The surface this nanobody covers is a patch of strands and neighbouring loops on an SRCR domain-containing protein from Pseudidiomarina salinarum. The strands offer glycines and greasy side chains, while the loops mix polar, charged and hydrophobic residues. All structures and binding effects described here are computational predictions rather than laboratory measurements.

Target sequence: MNGRGYQLSLRPWRWTQLPATVWGVDSDTAVWVQLDDLDQCGWRTEAPILMTPWCAVFRVSNGGAQRRWLWFWRAWMSESDYRRLSRLLCLWREHR

Starting nanobody: EVQLVESGGGLVQAGGSLRLSCVASGIIDYDNYMAWYRQPPGNERDWVATILRDSTFYADSVKGRFTVSRDNAKNTLYLQMNSLEPEDTATYYCWDNYNKIWGQGTLVTVSS

A model of the two together, with the target as the first chain:
Amino acid sequence: MNGRGYQLSLRPWRWTQLPATVWGVDSDTAVWVQLDDLDQCGWRTEAPILMTPWCAVFRVSNGGAQRRWLWFWRAWMSESDYRRLSRLLCLWREHR
Amino acid sequence: EVQLVESGGGLVQAGGSLRLSCVASGIIDYDNYMAWYRQPPGNERDWVATILRDSTFYADSVKGRFTVSRDNAKNTLYLQMNSLEPEDTATYYCWDNYNKIWGQGTLVTVSS
Repeated sequence: MNGRGYQLSLRPWRWTQLPATVWGVDSDTAVWVQLDDLDQCGWRTEAPILMTPWCAVFRVSNGGAQRRWLWFWRAWMSESDYRRLSRLLCLWREHR
Repeated sequence: EVQLVESGGGLVQAGGSLRLSCVASGIIDYDNYMAWYRQPPGNERDWVATILRDSTFYADSVKGRFTVSRDNAKNTLYLQMNSLEPEDTATYYCWDNYNKIWGQGTLVTVSS
């Protein structure tokens, strides 16, 4: 079955001096990848998934048994990207 | 053991097209992603395009001009490059995320 891929951009406020990042996600597998990172790794979405009016925070894991949190701040994204993220996370939360 | 061999690079005039191929010598997992990167002369490697199953992703600088695809029966990843610009001049590398390996690279030179 065909997956649908989504590409999201995070642009931190300039004063933070944090780099912009670009992320891809496959909606079927719920696997994230940081596309502009030379040391790429696939991160599968796991519970818990926490959503607030200001950010989305969720657990991810890779095949090497490493786990981490992803923090996607609403203020660092376009409104359309954040709405897309929210829809995907709500869908996966129901099935995870 | 898995090895990646890129081919298809060369010299092309601006506005031209090239198709790069990357042949894997081992098993390619459908759920594994593969990617193209490029290294312009004197610069760091930059991400170009990624394919994960049927999902494709592109850097803004190549979106609409480049198309990544793969043929799992032939263990081959492709990059179709259209409307090439001199800024696309670089050595292009294939990346296999599952095996954490790079190909040897293929040089693309775009003249004005």

Residues are numbered sequentially along each chain, without an antibody numbering scheme. At the start, the binder's CDR2 loop lies against the target's strands around G5, G24 and L35, while CDR1, CDR3 and part of the framework meet the target's loop around Q40. Each mutant is built from and compared with the parent sequence, meaning the best design so far.

## Methionine at 50

What happens when the binder's CDR2 receives T50M? The substitution is expected to hurt. T50 rests against the target's L35, and with methionine there the binder has no reliable placement. Methionine can suit a leucine neighbour, but it is longer than threonine and lacks its hydroxyl, so the fit may be poorer.

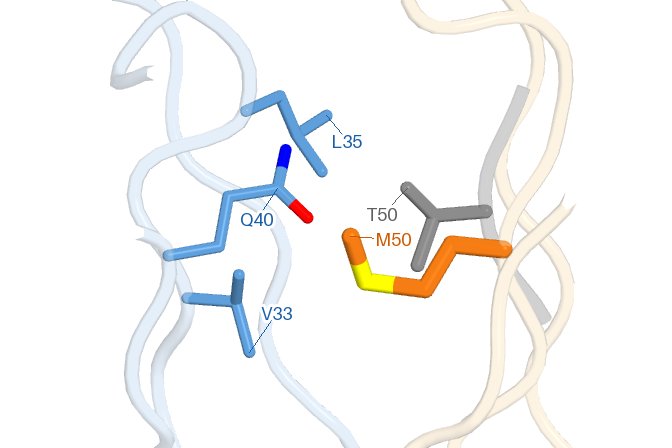
T50M near the target's V33, L35 and Q40, with the old side chain gray, the new one orange and target residues blue. Here and below, any dashes link polar atoms that lie close in one sampled model; a bond that most other predictions lack is treated as absent in the text.

## Positions 52 and 55

How does CDR2 respond to L52A with S55E? This mutant is expected to be a much weaker binder. L52 grazes the target's D26 and V31, and S55 hydrogen-bonds to the backbone of the target's G5. The mutant finds no convincing binding position. Alanine removes hydrophobic surface and glutamate may be repelled by D26, but their effects cannot be separated.

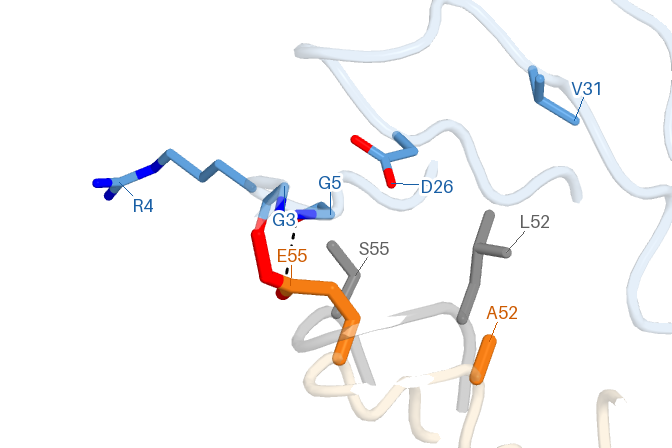
L52A and S55E beside the target's G3, R4, G5, D26 and V31.

## Changes in two loops

Suppose L52P in CDR2 joins N97F and K100S in CDR3: what follows? The modelled interface deteriorates sharply, leaving no dependable arrangement. In the parent, L52 brushes the target's D26 and V31, N97 brushes its Q40 and C41, and K100 hydrogen-bonds to the Q40 backbone. Proline could distort CDR2, phenylalanine could crowd the target's loop, and serine may be too short to replace lysine.

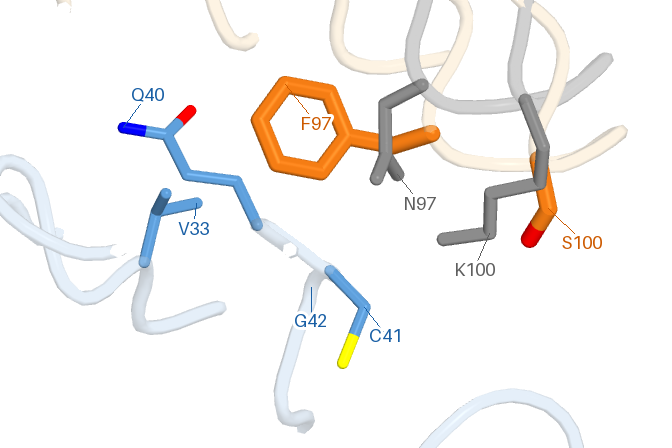
N97F and K100S with the target's V33, Q40, C41 and G42.

## Valine at 54

Does D54V in CDR2 make a difference? It is predicted to be harmless but to bring no gain. Aspartate only skims the target's M1, N2 and G3, and valine likewise skims M1 and G3. This position seems too peripheral for its charge to matter much. The starting sequence remains the parent.

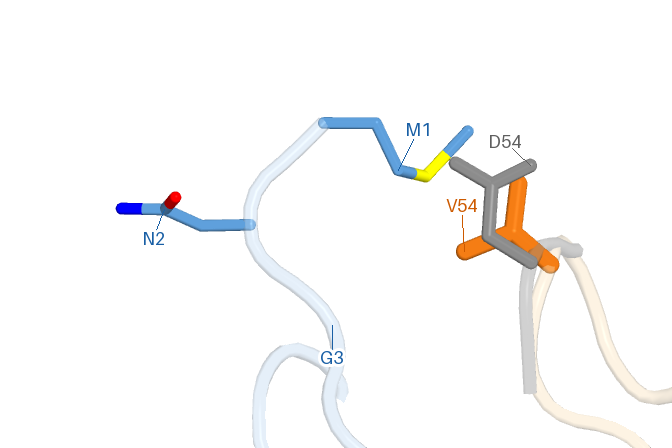
D54V next to the target's M1, N2 and G3.

## Positions 57 and 100

What comes of pairing F57Y in CDR2 with K100T in CDR3? The pair is predicted to destabilize the complex severely. F57 lies across the target's G5, Y6, Q7, G24 and L35, while K100 reaches the backbone of its Q40. The mutant cannot be placed with any certainty. Tyrosine's hydroxyl may be hard to accommodate, or threonine may fall short of the target's loop.

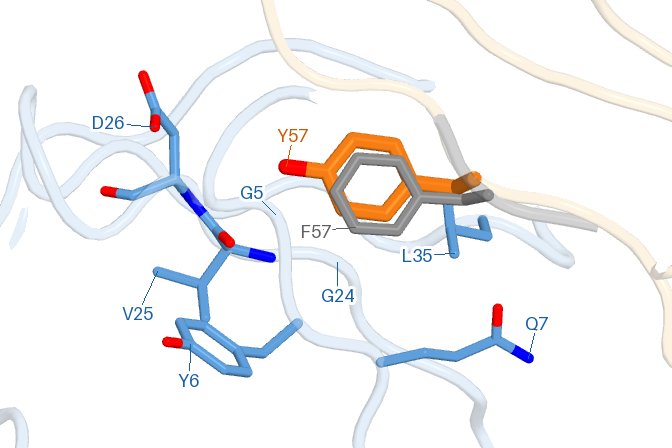
F57Y among the target's G5, Y6, Q7, G24, V25, D26 and L35.

## Serine at 97

What does N97S do in CDR3? It is expected to help, and this mutant becomes the parent sequence. Asparagine lightly touches the target's Q40 and C41, whereas serine touches only Q40, just as lightly. Elsewhere, the binder's S55 gains a hydrogen bond to the target's D26. The smaller residue may let the binder settle differently, though its own contacts do not explain the gain.

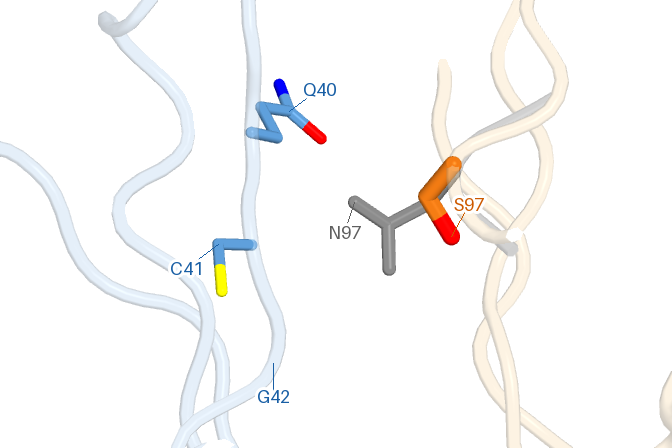
N97S beside the target's Q40, C41 and G42.

## Valine at 55

How does S55V in CDR2 compare? The modelled interface is about as good as before, so serine stays. Valine gives up hydrogen bonds to the target's G5 backbone and D26, and leans on its G3, R4 and G5 instead. The binder's R53 gains a salt bridge with D26, while its L52 loses packing against the target's V31. These exchanges appear to cancel.

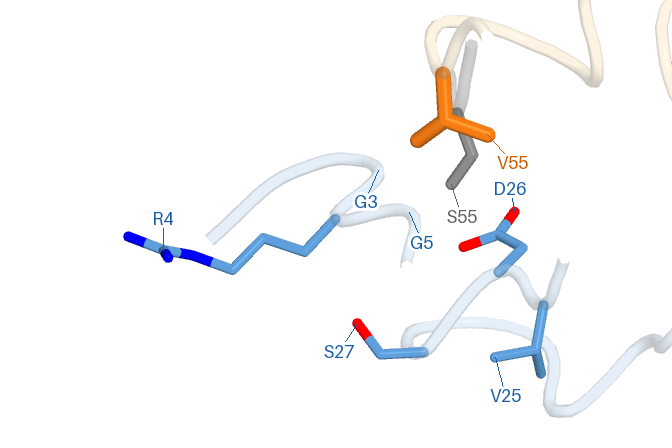
S55V with the target's G3, R4, G5, V25, D26 and S27.

## Three aromatic positions

What if Y33A in CDR1 accompanies F57L and Y58F in CDR2? The combination is predicted to be harmful. Alanine still meets the target's Q40, but loses tyrosine's hydrogen bond to that backbone and its packing against V33 and C41. Leucine covers less than F57, missing the target's Q7 and V25, and the backbone hydrogen bond from binder position 58 to Q7 disappears.

The binder's W95 and S97 gain contacts with the target's L38 and Q40, respectively, but its R53 approaches the like-charged target residue R44. Lost coverage is a plausible cause, though no single substitution can be blamed.

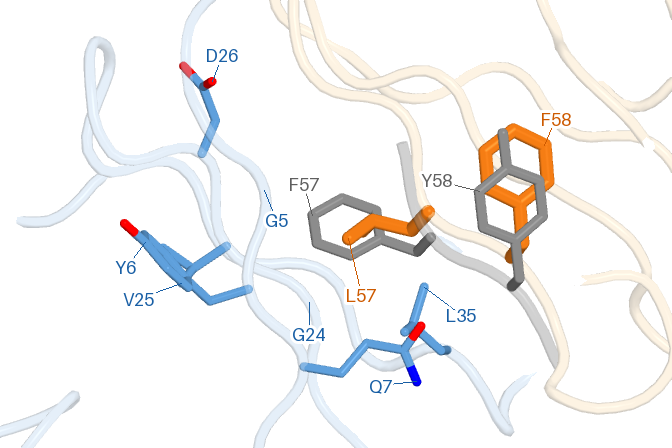
F57L and Y58F against the target's G5, Y6, Q7, G24, V25, D26 and L35.

## Lysine at 53

Does the binder distinguish the two bases exchanged by R53K in CDR2? Predicted binding is essentially unchanged, and arginine is retained. Both residues lie against the target's T29. Each has a long, flexible chain with a positive tip, which may be why either serves.

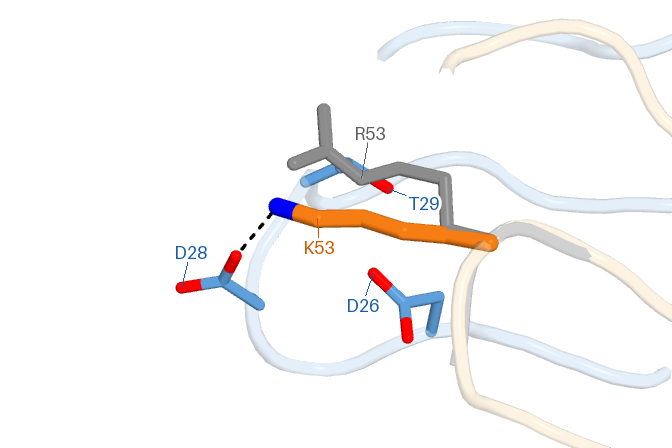
R53K near the target's D26, D28 and T29.

## Two amides

What is the effect of T50N in CDR2 together with W95Q in CDR3? The mutant is expected to be a weaker binder. Asparagine trades packing against the target's L35 for a hydrogen bond to its Q40, while glutamine fails to keep tryptophan's contact with its D39. The binder's Y37 also loses a hydrogen bond to the target's D37 backbone.

New contacts link the binder's Y33 to the target's G42 and, through a salt bridge, its K100 to the target's D39. Apparently these do not repay the losses.

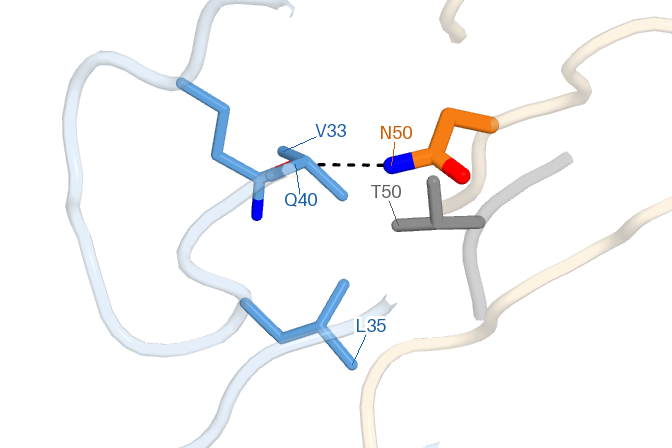
T50N beside the target's V33, L35 and Q40.

## Phenylalanine and proline

How do L52F and F57P fare together in CDR2? They are expected to hurt badly, and no trustworthy complex emerges. In the parent, L52 sits against the target's D26 and V31, and F57 spans the strands from the target's G5 to L35. Proline removes that broad ring and constrains the backbone, making it a likely culprit, although this pair cannot establish that.

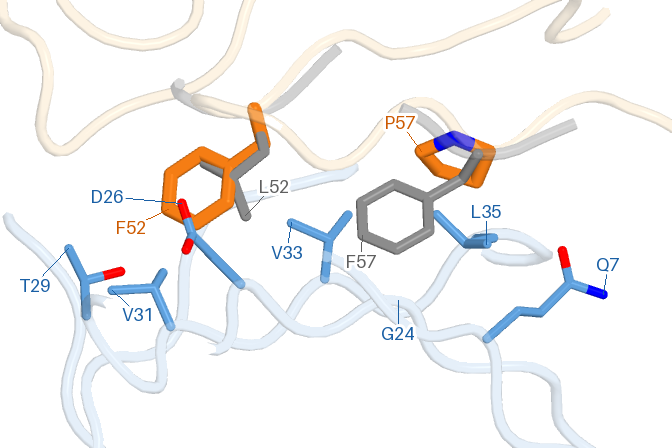
L52F and F57P with the target's Q7, G24, D26, T29, V31, V33 and L35.

## Positions 54, 57 and 58

Where do D54I, F57L and Y58R, all in CDR2, leave the design? The modelled interface deteriorates greatly, and the binder's position becomes uncertain. D54 only skirts the target's N2, G3 and D26, but F57 covers the strands and the Y58 backbone bonds to the target's Q7. Since valine is tolerated at 54, replacing the two adjacent aromatics seems the likelier problem.

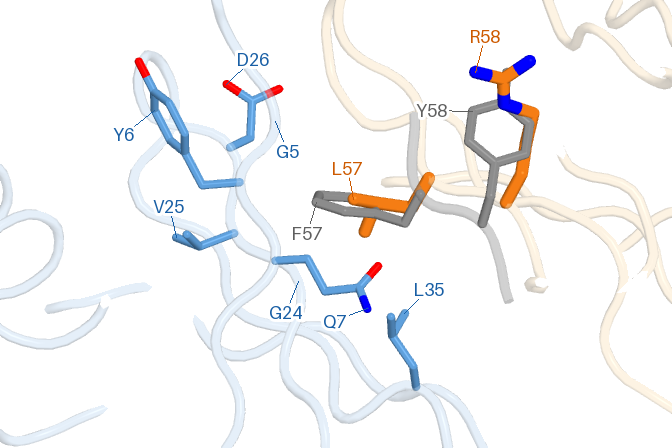
F57L and Y58R near the target's G5, Y6, Q7, G24, V25, D26 and L35.

## Lysine at 57

What does F57K do on its own in CDR2? It is predicted to destabilize the complex drastically, with no credible binding geometry remaining. Phenylalanine covers the target's G5, Y6, Q7, G24, V25 and L35. Glycines leave the backbone exposed, offering a flat seat for a ring, whereas lysine would bring a flexible chain and a charge. This isolated substitution points to F57 as an anchor.

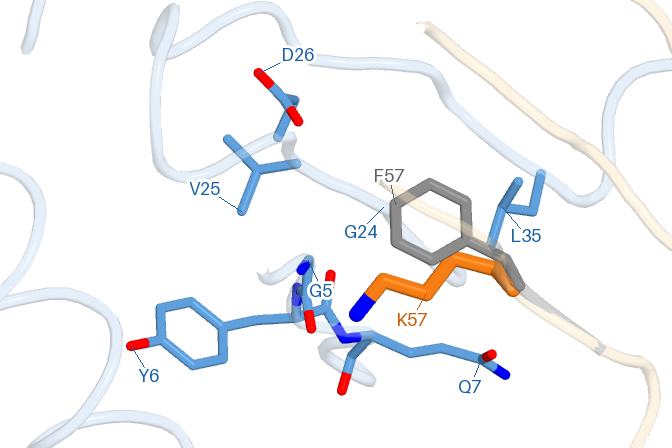
F57K laid onto the parent's pose, with the target's G5, Y6, Q7, G24, V25, D26 and L35.

## Changes in all three loops

What results from Y33F in CDR1, L52F in CDR2 and Y98S in CDR3? This mutant is expected to be a much stronger binder and takes over as the parent sequence. F33 gives up tyrosine's contacts with the target's Q40, keeps its V33 and C41, and adds its V31 and G42. F52 meets the target's D26 and V31 as leucine does. Neither residue at binder position 98 makes a lasting contact.

The two rings may cover the hydrophobic area around V31 better, but the credit belongs to the set. The result also strengthens the suspicion that proline caused the trouble in the L52F and F57P pair.

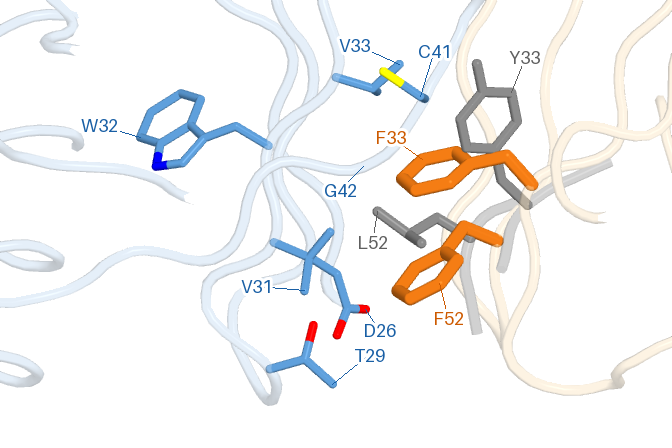
Y33F and L52F against the target's D26, T29, V31, W32, V33, C41 and G42.

## Positions 33 and 52

What happens on adding F33I in CDR1 and F52Y in CDR2? The modelled interface improves, and both substitutions are carried forward. Isoleucine holds on to the target's V33 and C41 while releasing V31 and G42. Tyrosine keeps the target's D26 and V31 and also reaches T29, forming a hydrogen bond there. The binder's S97 gains a hydrogen bond to the target's Q40 backbone. Tyrosine plausibly suits this boundary between greasy and polar surface, though its contribution is not isolated.

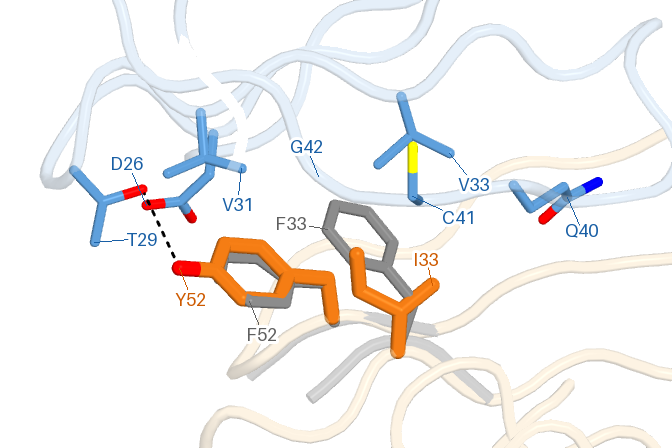
F33I and F52Y with the target's D26, T29, V31, V33, Q40, C41 and G42.

## Proline at 33

How does CDR1 take I33P? The substitution is predicted to be neutral, so isoleucine remains. Proline still contacts the target's V33 and C41 and adds G42. The binder's D31 gains a salt bridge to the target's R44, and its Y37 gains contacts with the target's D37 and Q40. In return, the binder loses the hydrogen bonds from Y52 to T29 and from S97 to Q40, plus the salt bridge from K100 to the target's D39. The trade seems even.

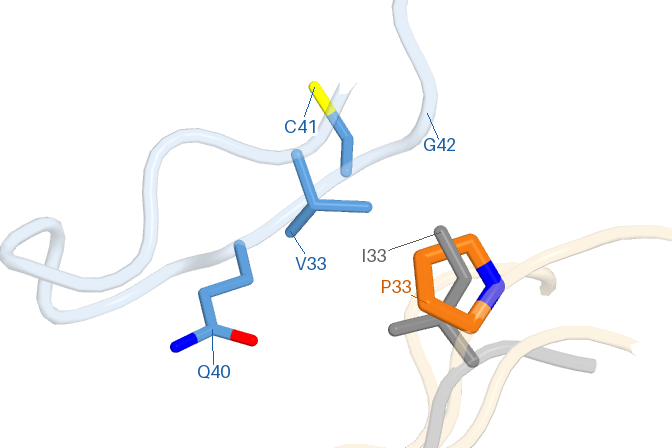
I33P beside the target's V33, Q40, C41 and G42.

## Serine and leucine

What do Y52S and F57L do together in CDR2? They are predicted to be very harmful, leaving the binder without a well-defined position. Serine is probably too short to reproduce tyrosine's reach across the target's D26, T29 and V31, and leucine offers the strands less flat surface than F57. Both losses may contribute.

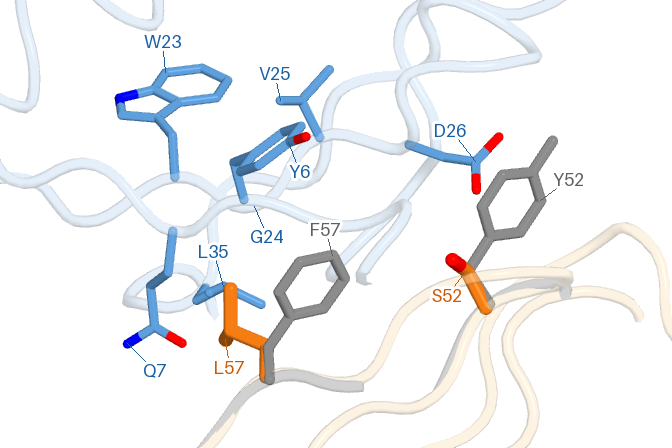
Y52S and F57L laid onto the parent's pose, with the target's Y6, Q7, W23, G24, V25, D26 and L35.

## The resulting design

The best design overall carries Y33I, L52Y, N97S and Y98S. It is expected to be a much stronger binder than the starting nanobody, and its interface is predicted with confidence.

Final sequence: EVQLVESGGGLVQAGGSLRLSCVASGIIDYDNIMAWYRQPPGNERDWVATIYRDSTFYADSVKGRFTVSRDNAKNTLYLQMNSLEPEDTATYYCWDSSNKIWGQGTLVTVSS

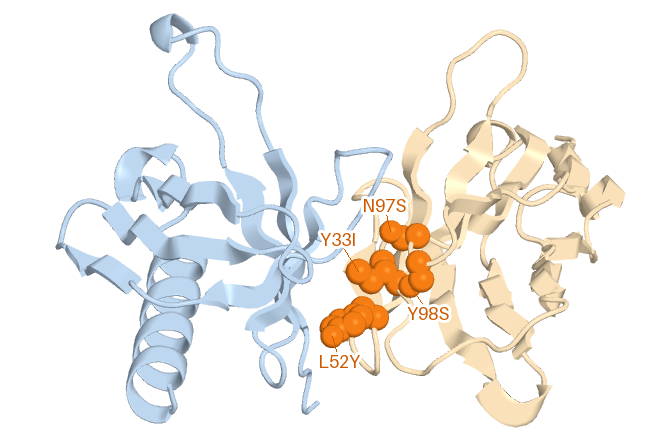
The whole final complex, with the target pale blue, the binder pale orange and side chains that differ from the start as orange spheres.

On this target, the predictions favor phenylalanine at binder position 57, lying over the target's G5, G24 and L35, with the neighbouring Y58 backbone bonded to its Q7. They favor an aromatic at 52, with tyrosine able to bridge the target's V31 and T29, and a nonpolar residue at 33 against its V33 and C41, where isoleucine and proline do about equally well. Threonine suits 50, beside the target's L35 and Q40, and a small serine suits 97.

Around these positions, the binder's framework residues W47, Y37 and W102 cover the target's L35 and L38, and its K100 pairs with the target's D39. Positions 53, 54 and 55 tolerate lysine, valine and valine, respectively. The predictions argue against methionine at 50 and especially lysine at 57. Every mutant that replaces F57, or puts alanine, proline or serine at 52, is predicted to bind less well, although most of that evidence comes from combined substitutions.